The target is a secretion system C-terminal sorting domain-containing protein from Chryseobacterium.

Target sequence: MKNLTTIFILLFLSLFSTSFTDHQNQWENEITECGLRMKFVKLRKTQEFEVPCKSQTKKFVIDYQLNNETVKLNFYNKSKKLIQSAELSGISKKEVSLDYSGSFVVQISSKGGTGSVVIRTN

Starting binder: SEIIRELDELKEKHDDFFADEFSPEKYEMMMDTFEVMRVILQTPERKEFARLFHEELERFLRENRGKLPPRAVAFLEDAAEFFRRVAEAN

Structure prediction before any mutation:
């Protein structure tokens, strides 16, 4: 018991022995033409991403790999009007049909979602 | 039990710090250590475990406080106090 206890305590403290970095590892994102890729841990803040897009969009294709916490997506035009929304949990794919042209803003929020979300347009 | 409730409160109080400052891998390791502590604190050996942990936390703080961000110090101080109370409980 004493050796295992000491080992556990040292492992616990080792989490604090390395340099703390800025928050890049908690959030990763990539914005492309008409697309957005996101990875996050324990999302509890609302984030917004402006996605450039010159094409007409007939649907948003959303691939996601998440824990069981719900992640909400809201899609806005540049005038801040809601275009579409989706609620995501678990591991699946969702397609949201619309008739829209131009750049859009993706707002993402959750009470603790962890994983990845990839948004493409068709 | 009361000890487990207090452990959960310690975790919840500092969860934003863990989520903000740890990589995803370190965050999961931290959550795993809380689960291990939950198990150990439900055994007859909990007081000796808590006594040792308190001693090591206090030593770590004395040696490293100046190298740690304020949020890490705040958590480690809360953890040290928690284990002190467990070690001294009737």
């Amino acid at each position: 018991m004493k050796n295992l206890t000491t080992i556990f305590i040292l492992l616990f403290l080792s989490l604090f022995s390395t340099s703390f970095t800025d928050h890049q590892n908690q959030w990763e994102n990539e914005i492309t033409e008409c697309g957005l890729r996101m990875k996050f841990v324990k999302l509890r803040k609302t984030q917004e991403f402006e996605v450039p897009c010159k094409s007409q969009t007939k649907k948003f294709v959303i691939d996601y790999q998440l824990n069981n916490e719900t992640v909400k997506l809201n899609f806005y035009n540049k005038s801040k009007k809601l275009i579409q929304s989706a609620e995501l949990s678990g591991i699946s794919k969702k397609e949201v049909s619309l008739d829209y042209s131009g750049s859009f803003v993706v707002q993402i929020s959750s009470k603790g979602g962890t994983g990845s979300v990839v948004i493409r347009t068709n | 039990s009361e000890i487990i409730r207090e452990l959960d409160e310690l975790k919840e109080k500092h969860d934003d710090f863990f989520a903000d400052e740890f990589s995803p891998e370190k965050y999961e390791m931290m959550m795993d250590t809380f689960e291990v502590m939950r198990v150990i604190l439900q055994t007859p050996e909990r007081k000796e475990f808590a006594r040792l942990f308190h001693e090591e936390l206090e030593r770590f703080l004395r040696e490293n406080r100046g190298k740690l961000p304020p949020r890490a110090v705040a958590f480690l101080e809360d953890a040290a106090e928690f284990f002190r109370r467990v070690a001294e409980a009737n």

All structures and binding effects here are computed by a model, not measured.

## Mutant 1

Binder S23 grazes target N25, L57 brushes target F12 and L13, and A72 rests against target F16 and F20. Do S23Q, L57F and A72E together gain or lose affinity?

Prediction: They lose affinity, and the model finds no reliable complex. A charge beside two aromatic rings is a plausible cause, though A72E is not tested alone. The starting binder remains the incumbent, the design to beat.

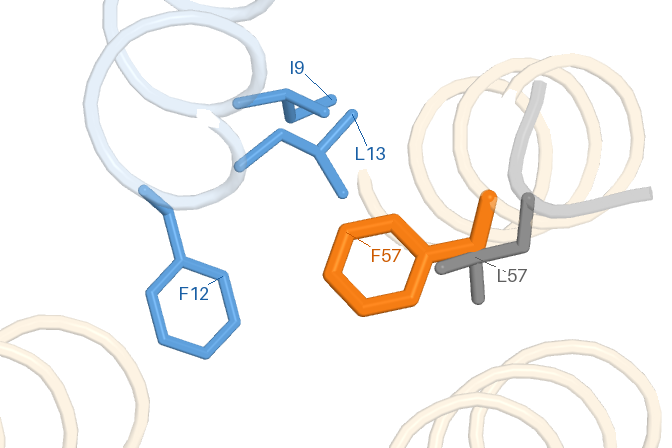
L57F near target I9, F12 and L13, with the old side chain gray, the new one orange and target residues blue. Dashes in these pictures mark polar contacts in a single prediction; the text goes by what most predictions agree on, which may be fewer bonds.

## Mutant 2

E12, in the binder's first helix, makes no lasting contact with the target. Would you expect E12H to destabilise the complex?

Prediction: No, stability likely stays the same. Histidine finds no partner either. Some modelled contacts lapse, including the salt bridge from binder D16 to target R44, suggesting that they matter little. The incumbent stays.

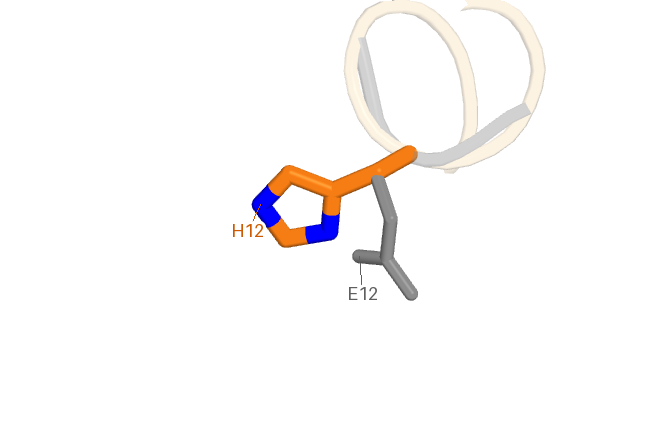
E12H, with no target residue close enough to draw.

## Mutant 3

In the binder's fourth helix, F75 lies against target F12 and F16, and L76 against F16. Does combining F75I and L76S raise binding?

Prediction: It doesn't; it lowers it, leaving the binder's placement uncertain. Losing a ring and adding a small polar group probably leaves the target's phenylalanines poorly covered. Neither substitution is kept.

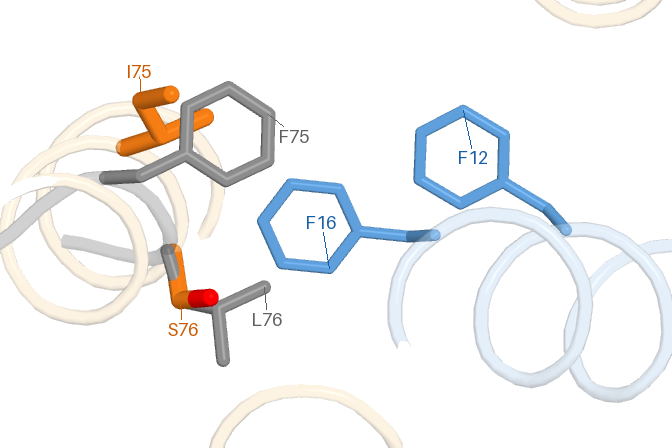
F75I and L76S beside target F12 and F16.

## Mutant 4

Binder A19 touches target K42, V36 touches target F8, and L76 touches target F16. Do A19K, V36F and L76H compromise recognition?

Prediction: Yes, recognition is compromised, and the mutant is dropped. No dependable binding mode emerges. As with serine, a polar residue at 76 may suit F16 poorly, but charge repulsion at 19 or crowding at 36 could also contribute.

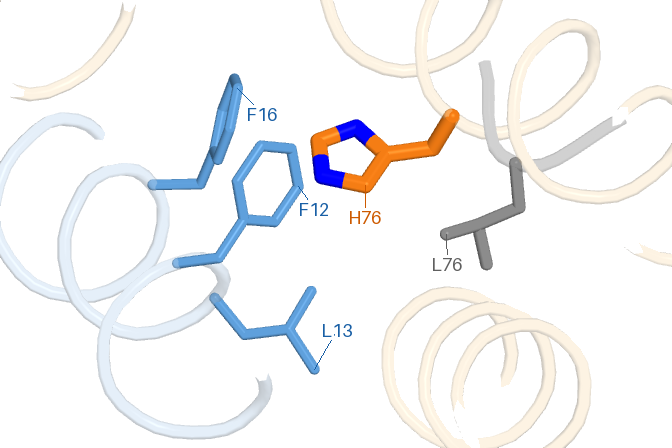
L76H near target F12, L13 and F16.

## Mutant 5

Binder D20 skims target Q26, K26 hydrogen-bonds to target T18, and F53 nestles against target I9 and F12. Does a mutant with D20E, K26Y and F53I gain or lose affinity?

Prediction: It loses affinity and cannot be placed with confidence. Removing the lysine's hydrogen bond or the ring at 53 could account for this. The incumbent holds.

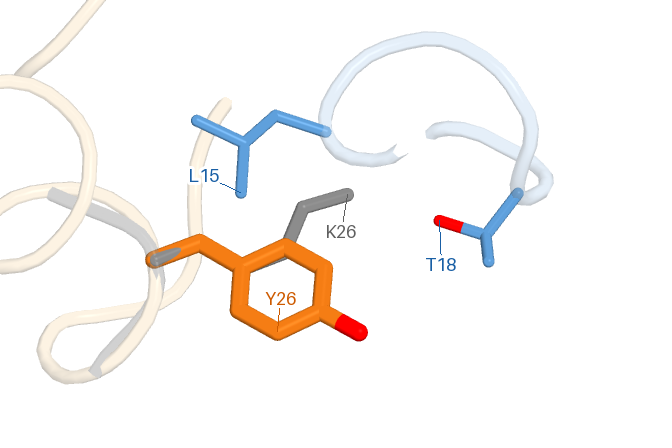
K26Y beside target L15 and T18.

## Mutant 6

P24, at the start of the binder's second helix, contacts target N25 and V41. Would you expect P24F to destabilise the complex?

Prediction: No, stability is likely unchanged. The ring keeps both partners and also reaches target K39 and F40, yet the wider contact brings no clear benefit. Proline stays.

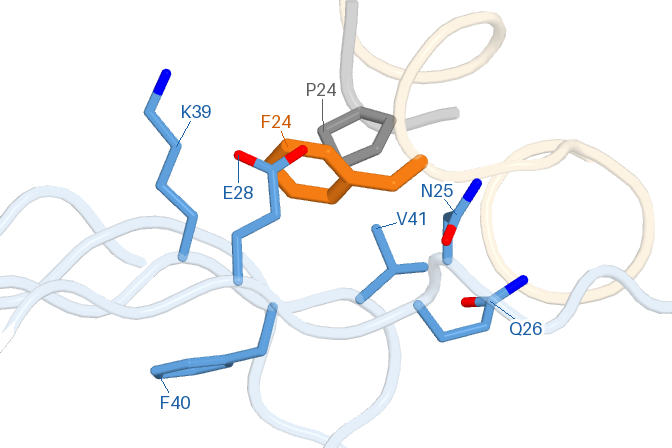
P24F among target N25, K39, F40 and V41.

## Mutant 7

Along the binder's third helix, F49 meets target T5 and F8, L57 lightly touches F12 and L13, and F60 covers L13 and F16. Do F49T, L57V and F60H raise binding?

Prediction: They don't; they lower it, and no credible complex forms. Smaller or more polar side chains probably match the target's greasy N-terminal helix less well. All are discarded.

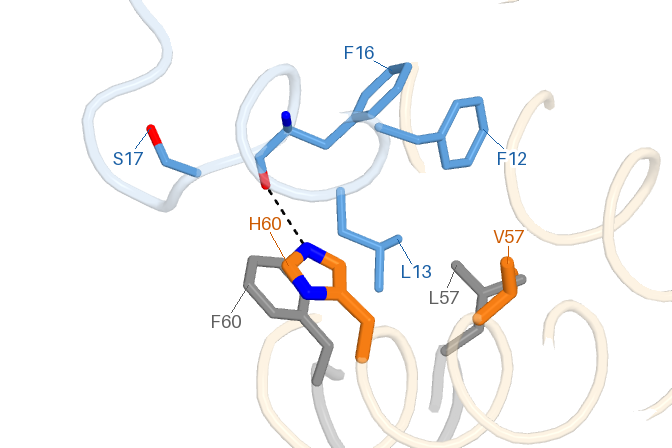
F60H and L57V near target F12, L13, F16 and S17.

## Mutant 8

Binder A19 leans on target K42, which D15 only grazes. Do D15G and A19I compromise recognition?

Prediction: No, recognition is unaffected. G15 has no regular partner, I19 meets target T114 instead, and binder Y27 leaves target V41. This edge of the interface seems tolerant, and the incumbent is unchanged.

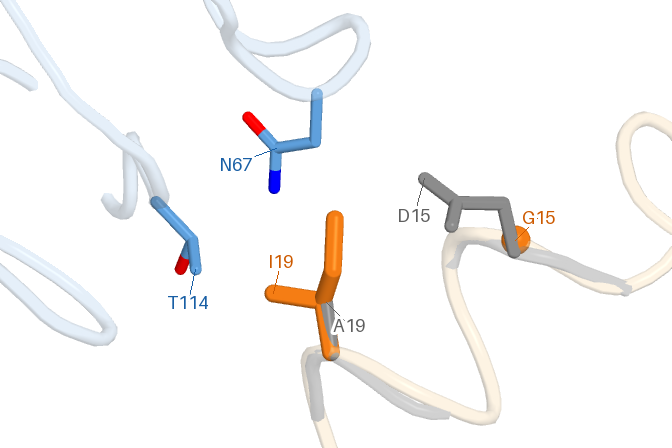
A19I and D15G with target N67 and T114.

## Mutant 9

Binder D15 sits at the fringe of target K42, while L52 rests on target T5. Do D15E and L52D gain or lose affinity?

Prediction: Neither; affinity is conserved. D52 forms a salt bridge with target K2, binder F49 gains target I9, and E15 stays free. These gains may just offset lost contacts with target V41, K42 and R44. The pair is not adopted.

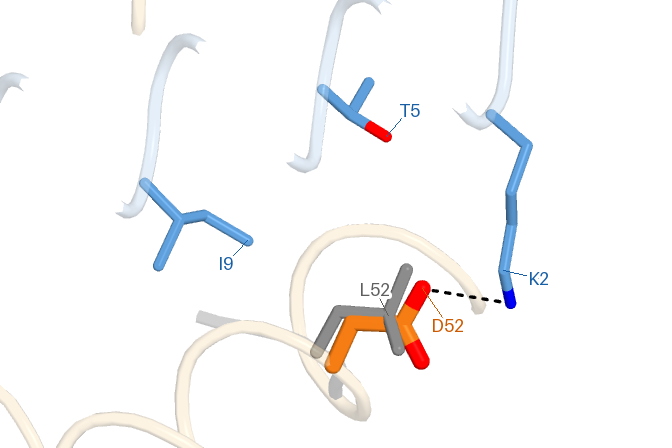
L52D near target K2, T5 and I9.

## Mutant 10

Binder D15 brushes target K42, P24 contacts target N25 and V41, and T33 faces target F8 and F12. Would you expect D15V, P24F and T33F to destabilise the complex?

Prediction: No, the complex is likely stabilised, and this mutant becomes the incumbent. V15 meets target L66 and N67, F24 spreads across Q26, E28 and K39 to V41, and F33 adds L11 and L15. Binder D16 trades target R44 for hydrogen bonds to N68. Extra hydrophobic burial probably helps. Since P24F alone was neutral, the gain seems to need at least one of its companions.

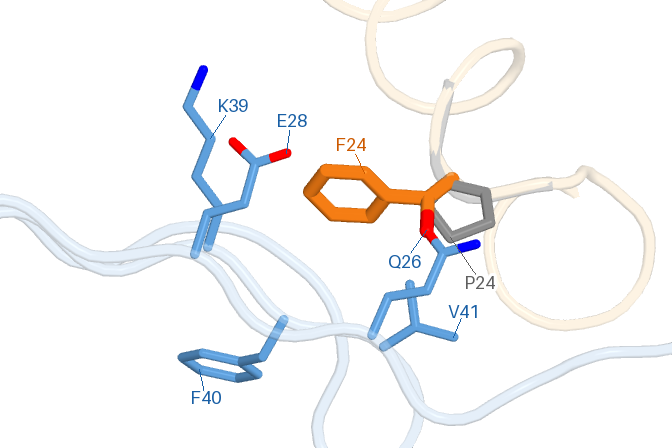
P24F among target Q26, E28, K39, F40 and V41.

## Mutant 11

Binder K11 now lies against target I91, and D20 glances off target H23 and K42. Do K11R and D20E raise binding?

Prediction: They do, by a large margin, and both are carried forward. R11 keeps I91, E20 reaches target V41, and binder E12 takes over from D16 at target N68 while also touching N67. Longer side chains may seat the first helix better, though these modest contact changes hardly explain so large a gain.

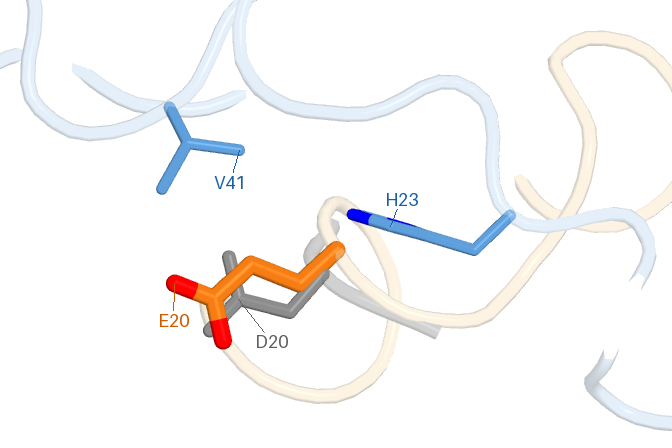
D20E beside target H23 and V41.

## Mutant 12

Binder F33 sits among target F8, L11, F12 and L15, E56 touches I9, and F60 covers L13 and F16. Do F33L, E56Q and F60M compromise recognition?

Prediction: Yes, severely, and the model no longer settles on a complex. Leucine and methionine are still hydrophobic, so ring size and shape may matter here, although the substitutions are not separated. The incumbent stands.

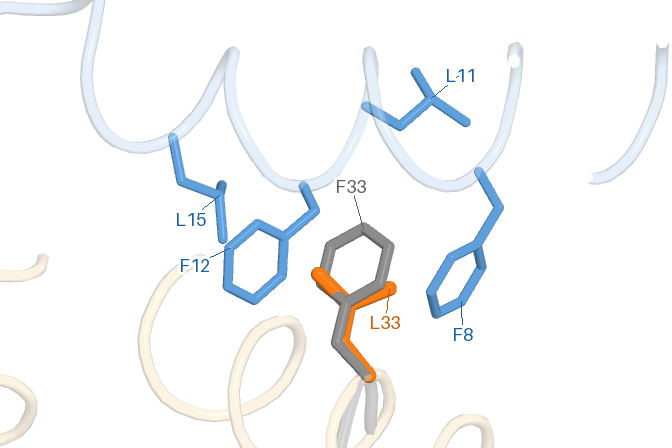
F33L among target F8, L11, F12 and L15.

## Mutant 13

Binder E21 makes only slight contact with target F20 and H23. Does E21F gain or lose affinity?

Prediction: It gains affinity and joins the incumbent. F21 settles against target F20 and Q24, and binder E25 picks up a salt bridge with target R37. The gain belongs to this one substitution, probably because a ring suits the aromatic F20 better than a carboxylate does.

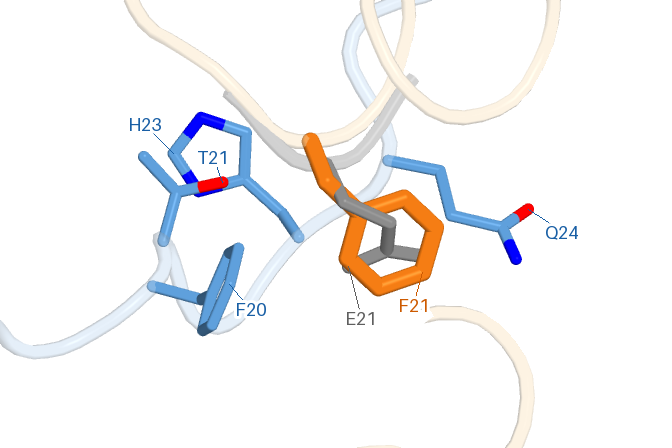
E21F near target F20, T21, H23 and Q24.

## Mutant 14

Binder D16 touches target V41, pairs with K42 and hydrogen-bonds to T114. Binder M31 contacts target Q65 and I91, and P69 meets target F20. Would you expect D16E, M31L and P69S to destabilise the complex?

Prediction: Yes, it is likely destabilised, so none is kept. E16 hydrogen-bonds to target N67 but gives up K42, L31 loses I91, and S69 leaves F20. Binder E12 also releases target N67 and N68. These losses may outweigh a new salt bridge from binder E28 to target R37.

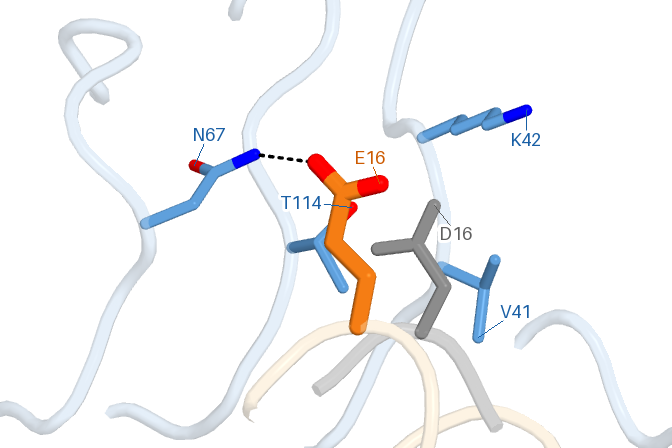
D16E among target V41, K42, N67 and T114.

## Mutant 15

Binder E12 touches target N67 and hydrogen-bonds to the backbone of N68. Binder M29 lies on target L15, and E45 grazes target M1. Do E12H, M29R and E45V raise binding?

Prediction: They do, giving a new incumbent. H12 hydrogen-bonds to target N68 and the L66 backbone and rests on I91. R29 keeps L15, V45 has no stable partner, and binder D16 shifts from target K42 to N67. E12H was neutral earlier, so histidine may help only once this helix lies beside the N68 loop, but its share is not isolated.

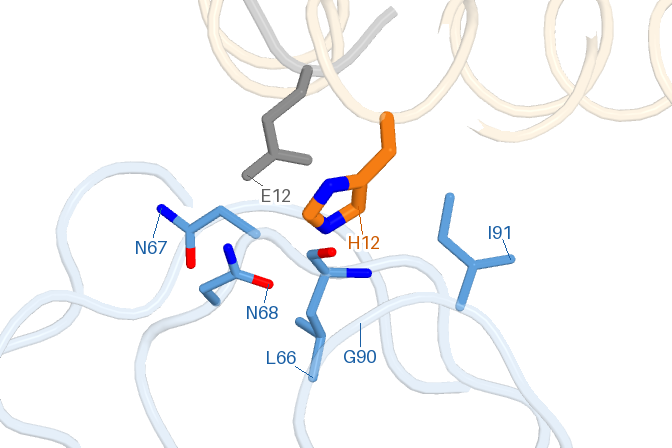
E12H with target L66, N67, N68, G90 and I91.

## Mutant 16

G66, at the end of the binder's third helix, makes no persistent target contact. Does G66E compromise recognition?

Prediction: No, recognition is unaffected. Glutamate also stays clear of the target, which probably explains the indifference. Glycine is retained.

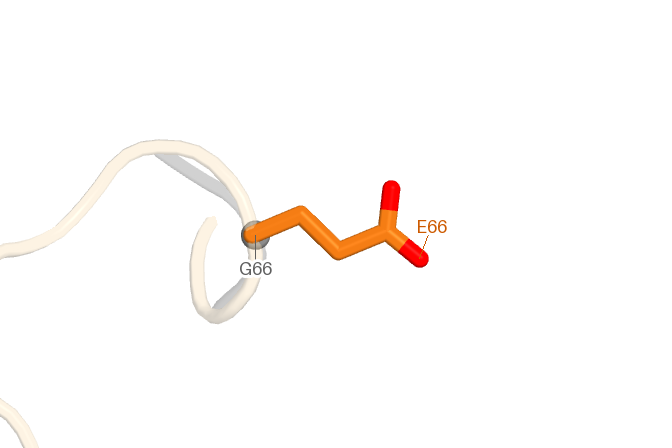
G66E, with no target residue within drawing range.

## Mutant 17

Binder H54, G66 and A74 all lack regular target partners. Do H54Y, G66E and A74R gain or lose affinity?

Prediction: Neither; affinity is conserved. None of the larger side chains engages the target, so they seem to lie outside the interface. The incumbent stays.

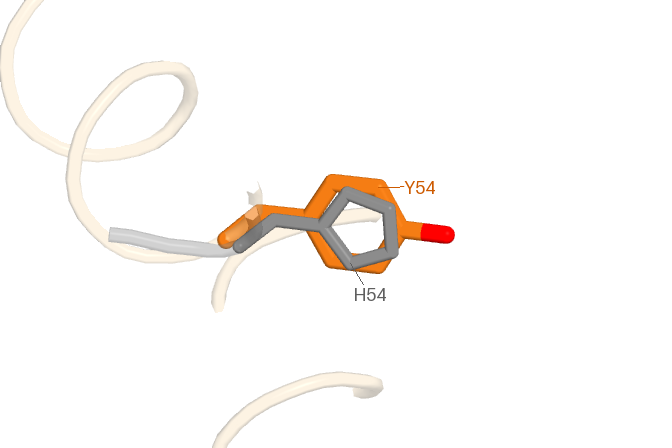
H54Y, with no target residue near enough to show.

## Mutant 18

Binder H12 engages target L66, N68 and I91, F21 lies against target F20, and E56 touches target I9. Would you expect H12E, F21D and E56A to destabilise the complex?

Prediction: Yes, likely by a great deal, and the mutant is set aside. E12 keeps N68 but loses L66 and I91, while A56 hardly reaches I9. D21 still touches F20 and makes backbone hydrogen bonds with target T21, but brings its charge close to target D22. That repulsion and the lost ring fit the earlier benefit of E21F, though all three substitutions may contribute.

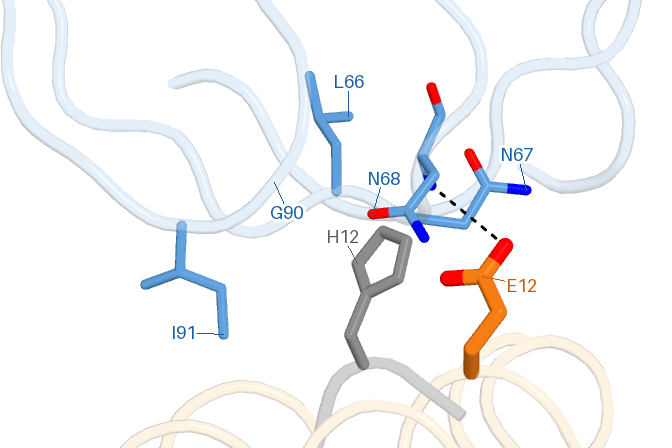
H12E with target L66, N67, N68, G90 and I91.

## Mutant 19

Binder F24 lies across target E28, R37 to K39 and S116. Binder F33 contacts target F8, L11, F12 and L15, and F75 meets F12 and F16. Do F24K, F33V and F75A raise binding?

Prediction: They don't; they lower it sharply, leaving no trustworthy complex. Removing these rings together probably strips packing from both the target's helix and its strands. None is carried forward.

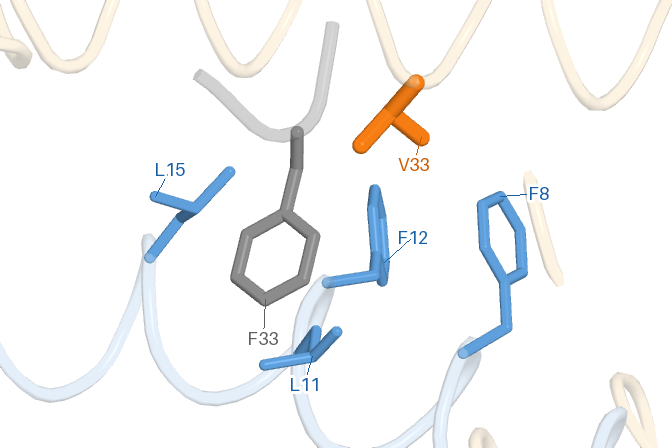
F33V among target F8, L11, F12 and L15.

## What the target wants

The best design is mutant 15, predicted to bind far better than the start through a confidently modelled interface. It carries K11R, E12H, D15V, D20E, E21F, P24F, M29R, T33F and E45V.

Final binder: SEIIRELDELRHKHVDFFAEFFSFEKYERMMDFFEVMRVILQTPVRKEFARLFHEELERFLRENRGKLPPRAVAFLEDAAEFFRRVAEAN

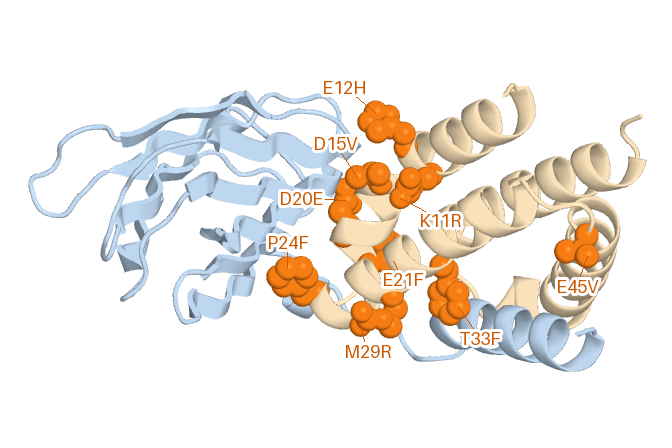
The whole final complex, with the target pale blue, the binder pale orange and side chains that differ from the start as orange spheres.

The predictions favor a hydrophobic, ring-rich cradle around the target's N-terminal helix, especially its F8, F12, L15 and F16. Binder F33, F49, F53, F60 and F75 supply the rings, supported by M30, A72 and L76. Target F20, just past that helix, favors an aromatic neighbour at binder position 21, the only gain traced to a single substitution.

Against the target's strands and loops, the predictions favor mixed chemistry. Binder R11 and V15 offer contact surface to target I91 and L66, H12 and D16 hydrogen-bond around N67 and N68, E20 reaches V41, and F24 lies along R37 to K39. Support for these choices comes from combined substitutions.

The predictions argue against shrinking the cradle's rings, putting polar groups against target F16, or placing an acid at binder position 21, near target D22. An added salt bridge at the rim does not ensure better predicted binding, and the substitutions tried at binder positions 54, 66 and 74 offer no clear gain.